# Fitting a nanobody to YerC/YecD

How does a nanobody grip a surface that mixes charged side chains, aromatic rings and exposed backbone? Nonpolar groups favor cover, while polar groups need partners to replace the water they lose. This site on the TrpR-like protein YerC/YecD from Bacillota poses both problems across helices and loops. All structures and binding outcomes here are computed predictions, with none measured in an assay.

Target sequence: MKELLANRETRQLLEAVLQLHSIDEAAAFFADIGTVAELKSLAQRLEVARLLKSNATYAQIEALTGASTATISRVKRFLQYGAGGYELILPRLPE

Starting nanobody: QVQLQESGGGLVQPGGSLRLSCAASGFTFSDANMRWYRQAPGEEREFVAFINDGGGLTNYADSVKGRFTISRDNGKNTLYLQMNSLKPEDTAVYFCVAILTPDNVSWGQGTQVTVSS

The two are predicted to dock like this:
């Protein structure tokens, strides 16, 4: 956490995210700043995290998302030992 | 060398309270996110509570929400878990976990909590 916030440019990015107030604004910002591949990767990791919290198996997650076992294992590691971001955000999302 | 020493476990009646402590040394405590995990006999380790490095963000497993409170004192290098309204289902070994990065994780040896009438 401290290392992430100590970088001025990284802090600026996080502050920009806090200024997004609708799906349309978020779509515009991330469409400008991210590549299609980057956005797909982030979206895939978030869905993997959601499915893991719902006790889906690796086979189910692979079938539903196309994520590799390496990706699923990494997301599981961050659910267990991450900064708490997945556990914070997932219950706040609409179904 | 990272060291985490849990204390405060014991036998308590249902409805009772315990306060667990975890004394940390060998790393910069204020840089670590901290978690409590627990493991009942024959079961996998289960997430209990999370607190970030500065203490501003906490999260809890649904099964303990409203009954347990995680806290930290960075001046004393100590993590706490206040456990209220204890139930037999809370019986487990409780582990203090220090997370500097997702790839640099240290576990304590655990302290036994037994809730039994």
């Amino acid at each position: 956490m401290k290392e992430l916030l100590a970088n001025r440019e990284t802090r600026q990015l996080l502050e920009a995210v806090l200024q997004l107030h609708s799906i349309d604004e978020a779509a515009a910002f991330f469409a400008d700043i991210g590549t299609v591949a980057e956005l797909k990767s982030l979206a895939q990791r978030l869905e993997v995290a959601r499915l893991l919290k719902s006790n889906a198996t690796y086979a189910q997650i692979e079938a539903l998302t196309g994520a590799s076992t390496a990706t699923i294992s990494r997301v599981k590691r961050f659910l267990q030992y991450g900064a708490g971001g997945y556990e914070l955000i997932l219950p706040r999302l609409p179904e | 060398q990272v060291q985490l020493q849990e204390s405060g476990g014991g036998l308590v009646q249902p409805g009772g309270s315990l306060r667990l402590s975890c004394a940390a040394s060998g790393f910069t405590f204020s840089d670590a996110n901290m978690r409590w995990y627990r493991q009942a006999p024959g079961e996998e380790r289960e997430f209990v509570a999370f607190i970030n490095d500065g203490g501003g963000l906490t999260n809890y497993a649904d099964s303990v929400k409203g009954r347990f409170t995680i806290s930290r004192d960075n001046g004393k290098n100590t993590l706490y878990l206040q456990m209220n309204s204890l139930k037999p289902e809370d019986t487990a070994v409780y582990f203090c976990v220090a997370i500097l990065t997702p790839d640099n994780v240290s576990w304590g040896q655990g302290t036994q909590v037994t809730v039994s009438s």

Numbering is sequential along each chain, with no antibody scheme. Mutations are always in the binder, and each variant is made from the running best and compared with it.

## 1. What do Phe50Val and Asp53Asn do together?

Predicted binding is weaker. In the binder's CDR2, Phe50 rests on target Ala83 and Gly84, while Asp53 touches target Met1 and hydrogen-bonds to the Lys2 backbone. The variant has no reliable pose, so neither the smaller side chain nor the lost charge can be singled out.

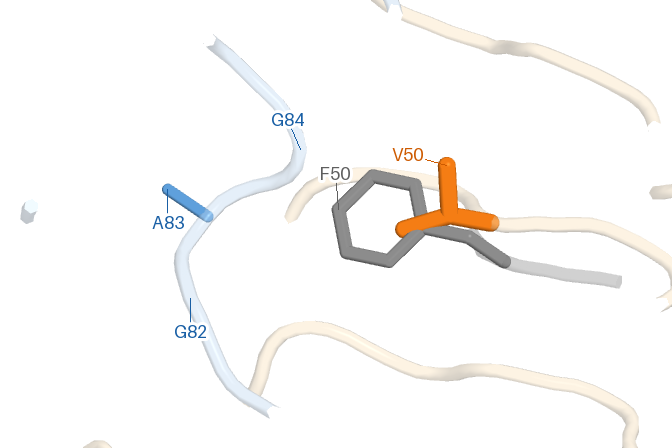
Phe50Val beside target Gly82, Ala83 and Gly84, with the old side chain gray, the new one orange and the target's residues blue. Here and below, any dashes link polar atoms that lie close in one sampled model; some don't hold up in repeat predictions, and the text doesn't count them.

## 2. How does Phe50Tyr fare with Asp103Gln?

Predicted binding is about the same, and the starting design stays. Tyr50 keeps the ring's packing and adds a hydrogen bond to the target's Ala83 backbone. In CDR3, neutral Gln103 gives up the salt bridge to target Arg77. Gain and loss may cancel.

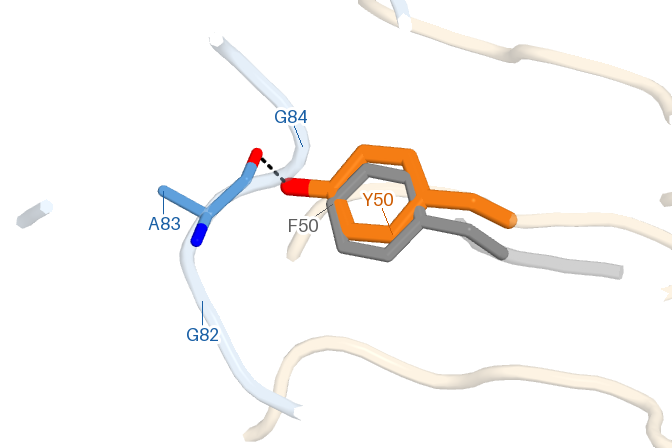
Phe50Tyr near target Gly82, Ala83 and Gly84.

## 3. What follows from Ile99Phe and Asp103Glu?

The pair weakens predicted binding. Both CDR3 side chains grow: Ile99, which lies against target Tyr81, and Asp103, which pairs with target Arg77. Crowding is plausible, but the model cannot place the variant with confidence.

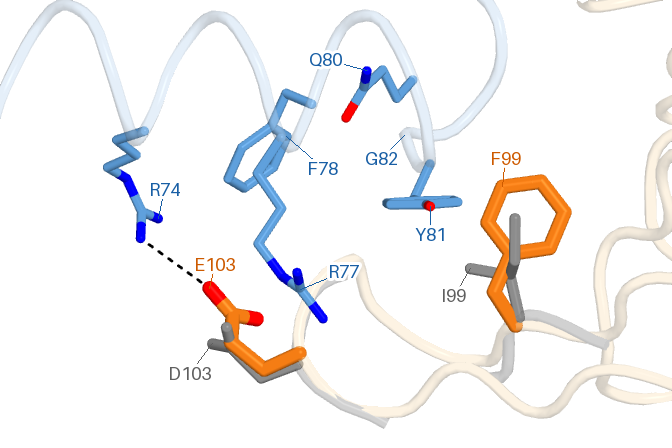
Ile99Phe and Asp103Glu with target Arg74, Arg77, Phe78 and Tyr81.

## 4. What happens with Asn33Arg and Asp53Leu?

Predicted binding is far weaker. Asn33 in CDR1 only grazes target Gly82 and Ala83, and arginine may be too long for that space. Leucine also removes the carboxylate near target Lys2. Without a dependable pose, the cause stays open.

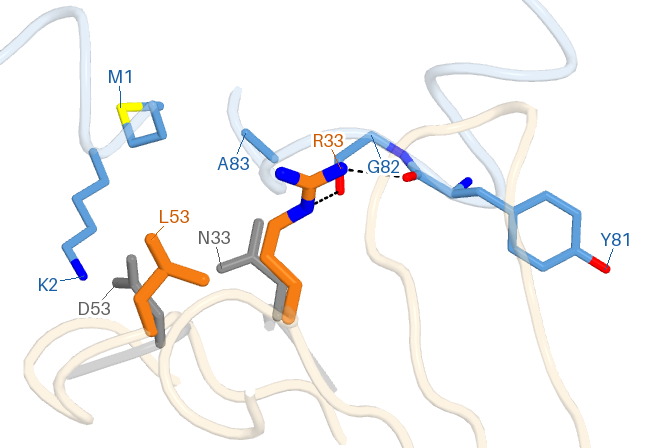
Asn33Arg and Asp53Leu with target Met1, Lys2, Gly82 and Ala83.

## 5. What about Asp53Asn with Ile99Arg?

This variant is predicted to bind much more weakly, and its placement is uncertain. It neutralizes the acid near target Lys2 and puts a charge where isoleucine meets target Tyr81. Either could contribute.

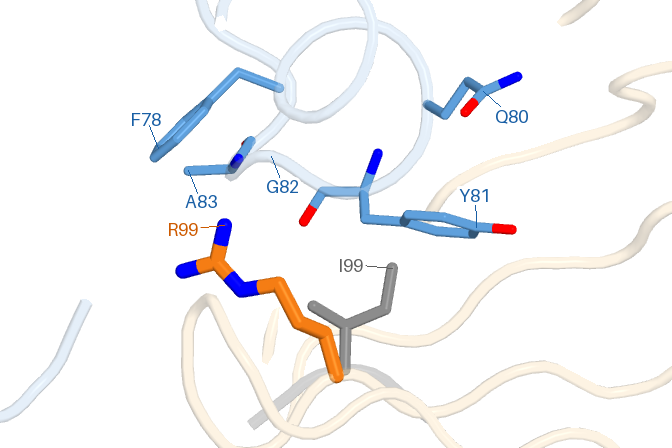
Ile99Arg, laid onto the earlier design's pose, near target Phe78, Gln80 and Tyr81.

## 6. How does Val105Pro compare?

Predicted binding holds level, so valine stays. Proline leans on target Tyr81 just as valine does, suggesting that either compact nonpolar side chain serves at this CDR3 position.

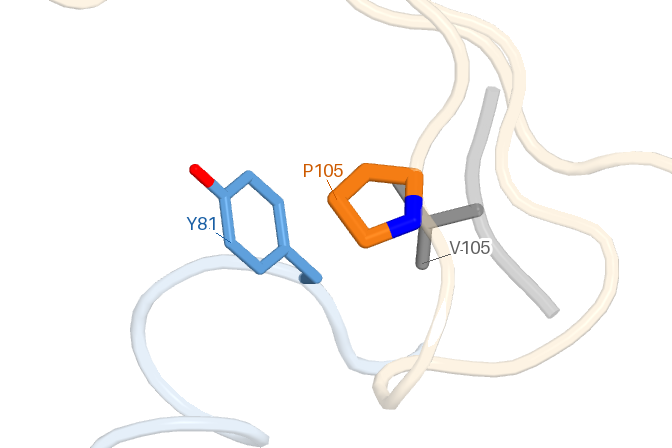
Val105Pro beside target Tyr81.

## 7. What does Ile99Arg do alone?

Predicted binding becomes far weaker, with no convincing pose. This mutation is therefore enough to account for the drop in variant 5. Arginine can stack on aromatic rings, but the space that isoleucine fills beside target Tyr81 probably suits neither its length nor its charge.

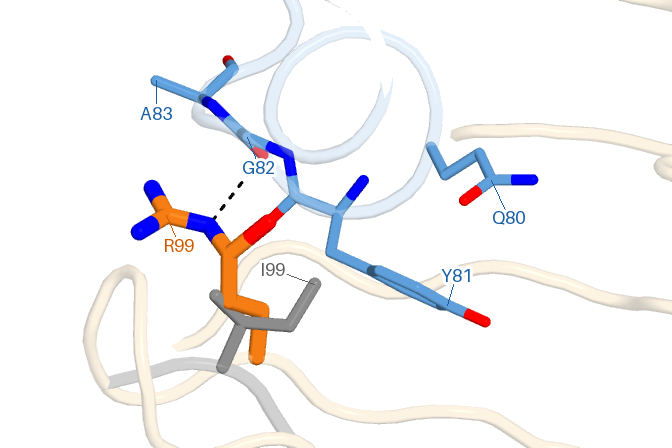
Ile99Arg with target Gln80, Tyr81, Gly82 and Ala83.

## 8. And Asp53Ile alone?

There is little change in predicted binding, and aspartate stays. Ile53 packs on target Lys2, replacing the backbone hydrogen bond and the Met1 contact. Nonpolar contact apparently compensates, so this position does not strictly need a charge.

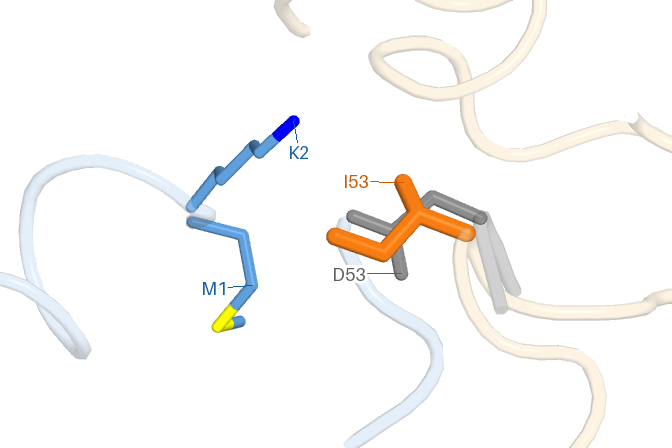
Asp53Ile beside target Met1 and Lys2.

## 9. What comes of Ile99Phe with Pro102Ile?

Predicted binding weakens sharply, and no trustworthy pose emerges. The original CDR3 residues sit against target Tyr81 and Phe78, respectively, and both replacements are larger. Both variants carrying Phe99 lose ground, which casts suspicion on it, though neither isolates it.

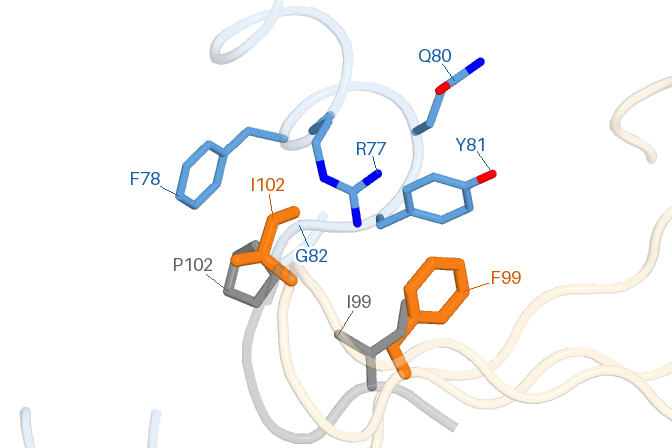
Pro102Ile and Ile99Phe with target Arg77, Phe78 and Tyr81.

## 10. What is the effect of Pro102Val?

Predicted binding is stronger, and this variant becomes the running best. Where proline packs on target Phe78, valine also reaches Tyr81, and its backbone hydrogen-bonds to Arg77. Elsewhere, binder Asp103 gains a salt bridge to target Arg74, and binder Arg35 bonds to the target's Gly82 backbone. Removing proline's ring may let CDR3 settle more closely against the helix.

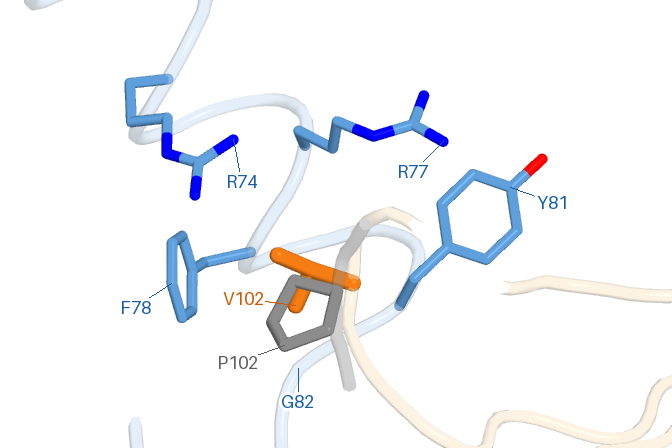
Pro102Val with target Arg74, Arg77, Phe78 and Tyr81.

## 11. What do Phe50Leu and Asn59Tyr bring?

They strengthen predicted binding, and both are carried forward. Leu50 makes only slight contact with target Ala83 and Gly84, less than phenylalanine. Asn59, also in CDR2, packs on target Glu87, whereas Tyr59 covers both Glu87 and Leu88 and hydrogen-bonds to the Glu87 backbone. The contacts point to tyrosine as the likelier contributor, but it is never tried alone.

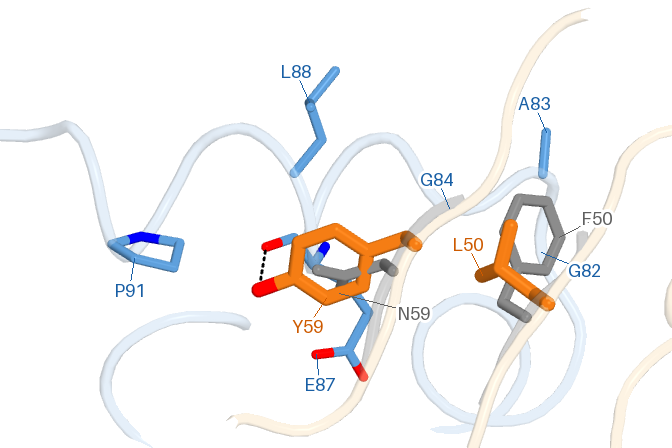
Asn59Tyr and Phe50Leu with target Ala83, Gly84, Glu87 and Leu88.

## 12. How do Asn52Lys and Asp53Trp fare?

The result is far weaker predicted binding. Like the asparagine it replaces in CDR2, Lys52 scarcely meets the target, and Trp53 packs on target Lys2 as aspartate does. Binder Ser30 loses its backbone hydrogen bond to Lys2. Added bulk or positive charge may unsettle the fit at the target's N-terminus.

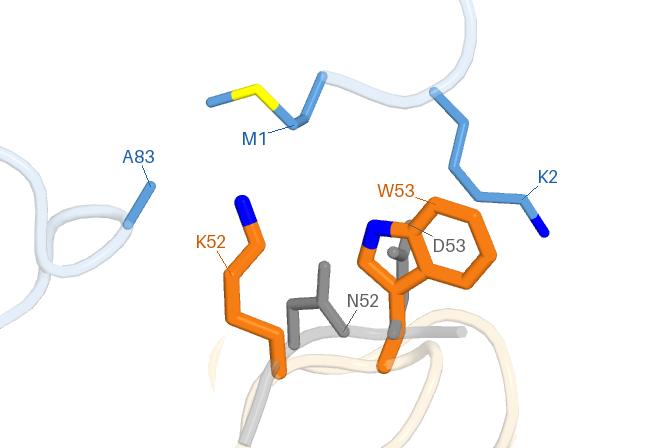
Asp53Trp and Asn52Lys near target Met1, Lys2 and Ala83.

## 13. What does Asn33Asp change?

Binding is predicted to be weaker. Asn33 brushes target Ala83, and Asp33 sits just as loosely by Gly82 and Ala83, where nothing complements its charge. Binder framework residue Phe47 gains contact with target Glu87, but binder Asp103 loses its salt bridge to Arg74. The local contacts do not explain that distant loss.

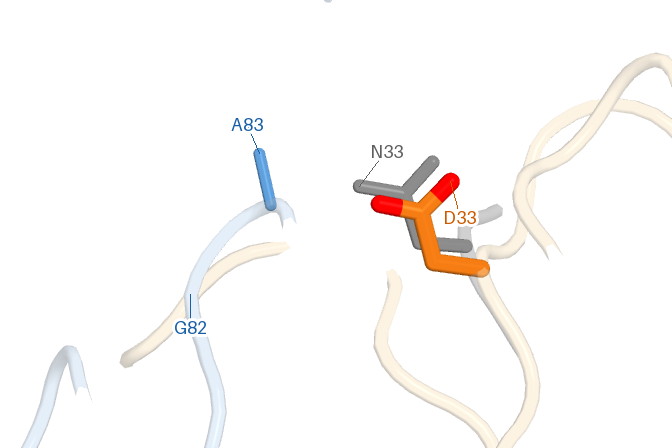
Asn33Asp beside target Gly82 and Ala83.

## 14. What happens with Val102Pro and Asn104Ser?

Predicted binding weakens. The restored proline keeps the backbone hydrogen bond to target Arg77 and the packing on Phe78 and Tyr81, but loses packing on Arg77. The salt bridge from binder Asp103 to target Arg74 also goes. Neither residue at CDR3 position 104 makes steady target contact, so proline is the likelier cause, in keeping with variant 10.

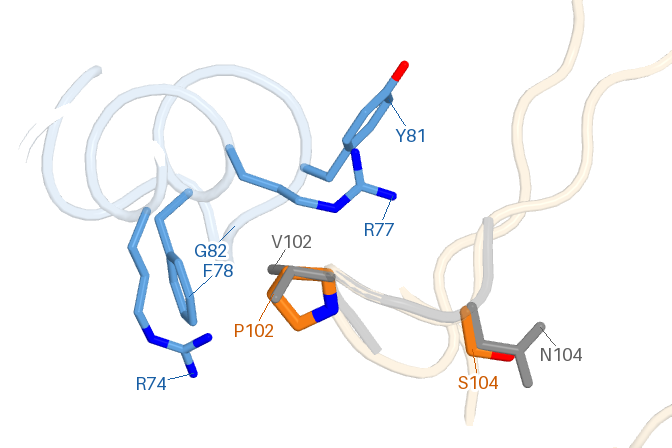
Val102Pro and Asn104Ser with target Arg74, Arg77, Phe78 and Tyr81.

## 15. What about Asn52Val with Leu57Phe?

Stronger predicted binding makes this the new running best. Val52 packs on target Met1, which asparagine hardly reaches. In the same loop, Leu57 by now only skims target Ala83, whereas Phe57 rests on Leu88. Binder Leu50 also settles onto Ala83, and binder Asp53 hydrogen-bonds to the Met1 backbone. Both mutations match nonpolar side chains to nonpolar partners, though their shares cannot be separated.

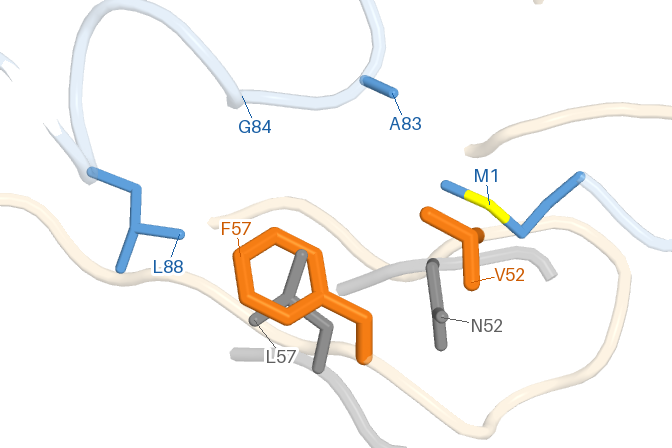
Leu57Phe and Asn52Val with target Met1, Ala83, Gly84 and Leu88.

## 16. What follows from Arg35Leu and Gly54Pro?

Predicted binding is much weaker, with no well-defined pose. Arg35 in CDR1 hydrogen-bonds to the target backbone at Leu79, Gln80 and Gly82 and packs on Tyr81. Leucine's side chain cannot make those bonds. Proline may also strain CDR2, where Gly54 lies at the edge of target Lys2.

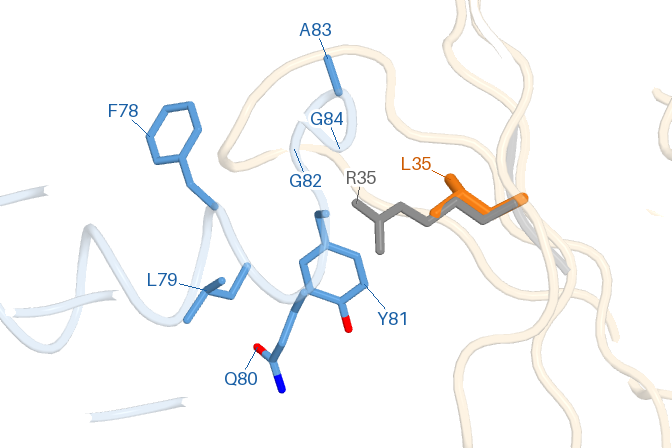
Arg35Leu, laid onto the earlier design's pose, near target Leu79, Gln80, Tyr81 and Gly82.

## 17. What does Arg35Pro do alone?

It greatly weakens predicted binding and leaves the pose unresolved. Like leucine, proline cannot donate hydrogen bonds to the target's exposed backbone carbonyls, the likely common cause. It may also disturb the nanobody's own strand.

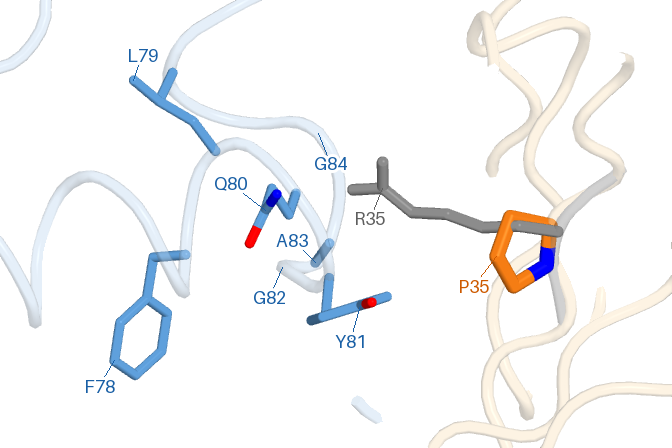
Arg35Pro, laid onto the earlier design's pose, near target Leu79, Gln80, Tyr81 and Gly82.

## Which design comes out on top?

Variant 15 is the overall best, with far stronger predicted binding than the start and a confidently modelled interface. It carries Phe50Leu, Asn52Val, Leu57Phe, Asn59Tyr and Pro102Val.

Final nanobody: QVQLQESGGGLVQPGGSLRLSCAASGFTFSDANMRWYRQAPGEEREFVALIVDGGGFTYYADSVKGRFTISRDNGKNTLYLQMNSLKPEDTAVYFCVAILTVDNVSWGQGTQVTVSS

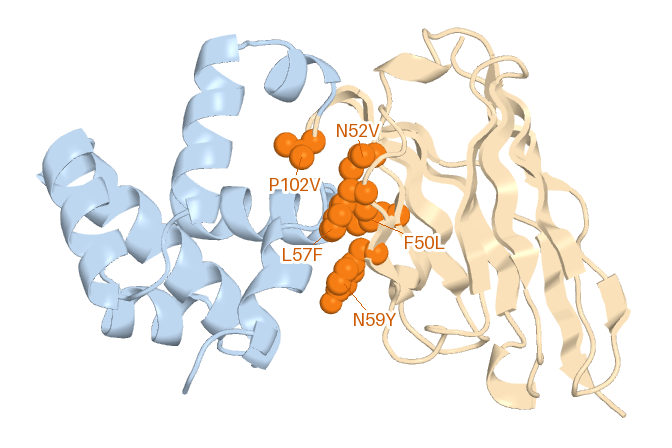
The whole final complex, with the target pale blue, the binder pale orange and side chains that differ from the start as orange spheres.

## What does this target want from a binder?

The predictions favor hydrogen-bond donors facing the target backbone from Leu79 to Gly82, supplied by binder Arg35 and framework Tyr37. Around target Phe78 and Tyr81, they favor compact nonpolar side chains: Ile99, Val102, and valine or proline at 105, backed by framework Trp107. Binder Asp103 suits the target's Arg74 and Arg77.

In CDR2, the favored set puts Leu50 on target Ala83, Val52 on Met1, and the aromatic Phe57 and Tyr59 against Leu88, with tyrosine also bonding to the Glu87 backbone. Binder Ser30, Asp31 and Asp53 hold target Lys2, although isoleucine is tolerated at 53.

The predictions argue against replacing Arg35 with a nonpolar residue, placing arginine at 99 or aspartate at 33, and returning to proline at 102. Phenylalanine at 99, arginine at 33 and the Lys52 and Trp53 pair also look unfavorable, but that evidence comes only from combined mutations.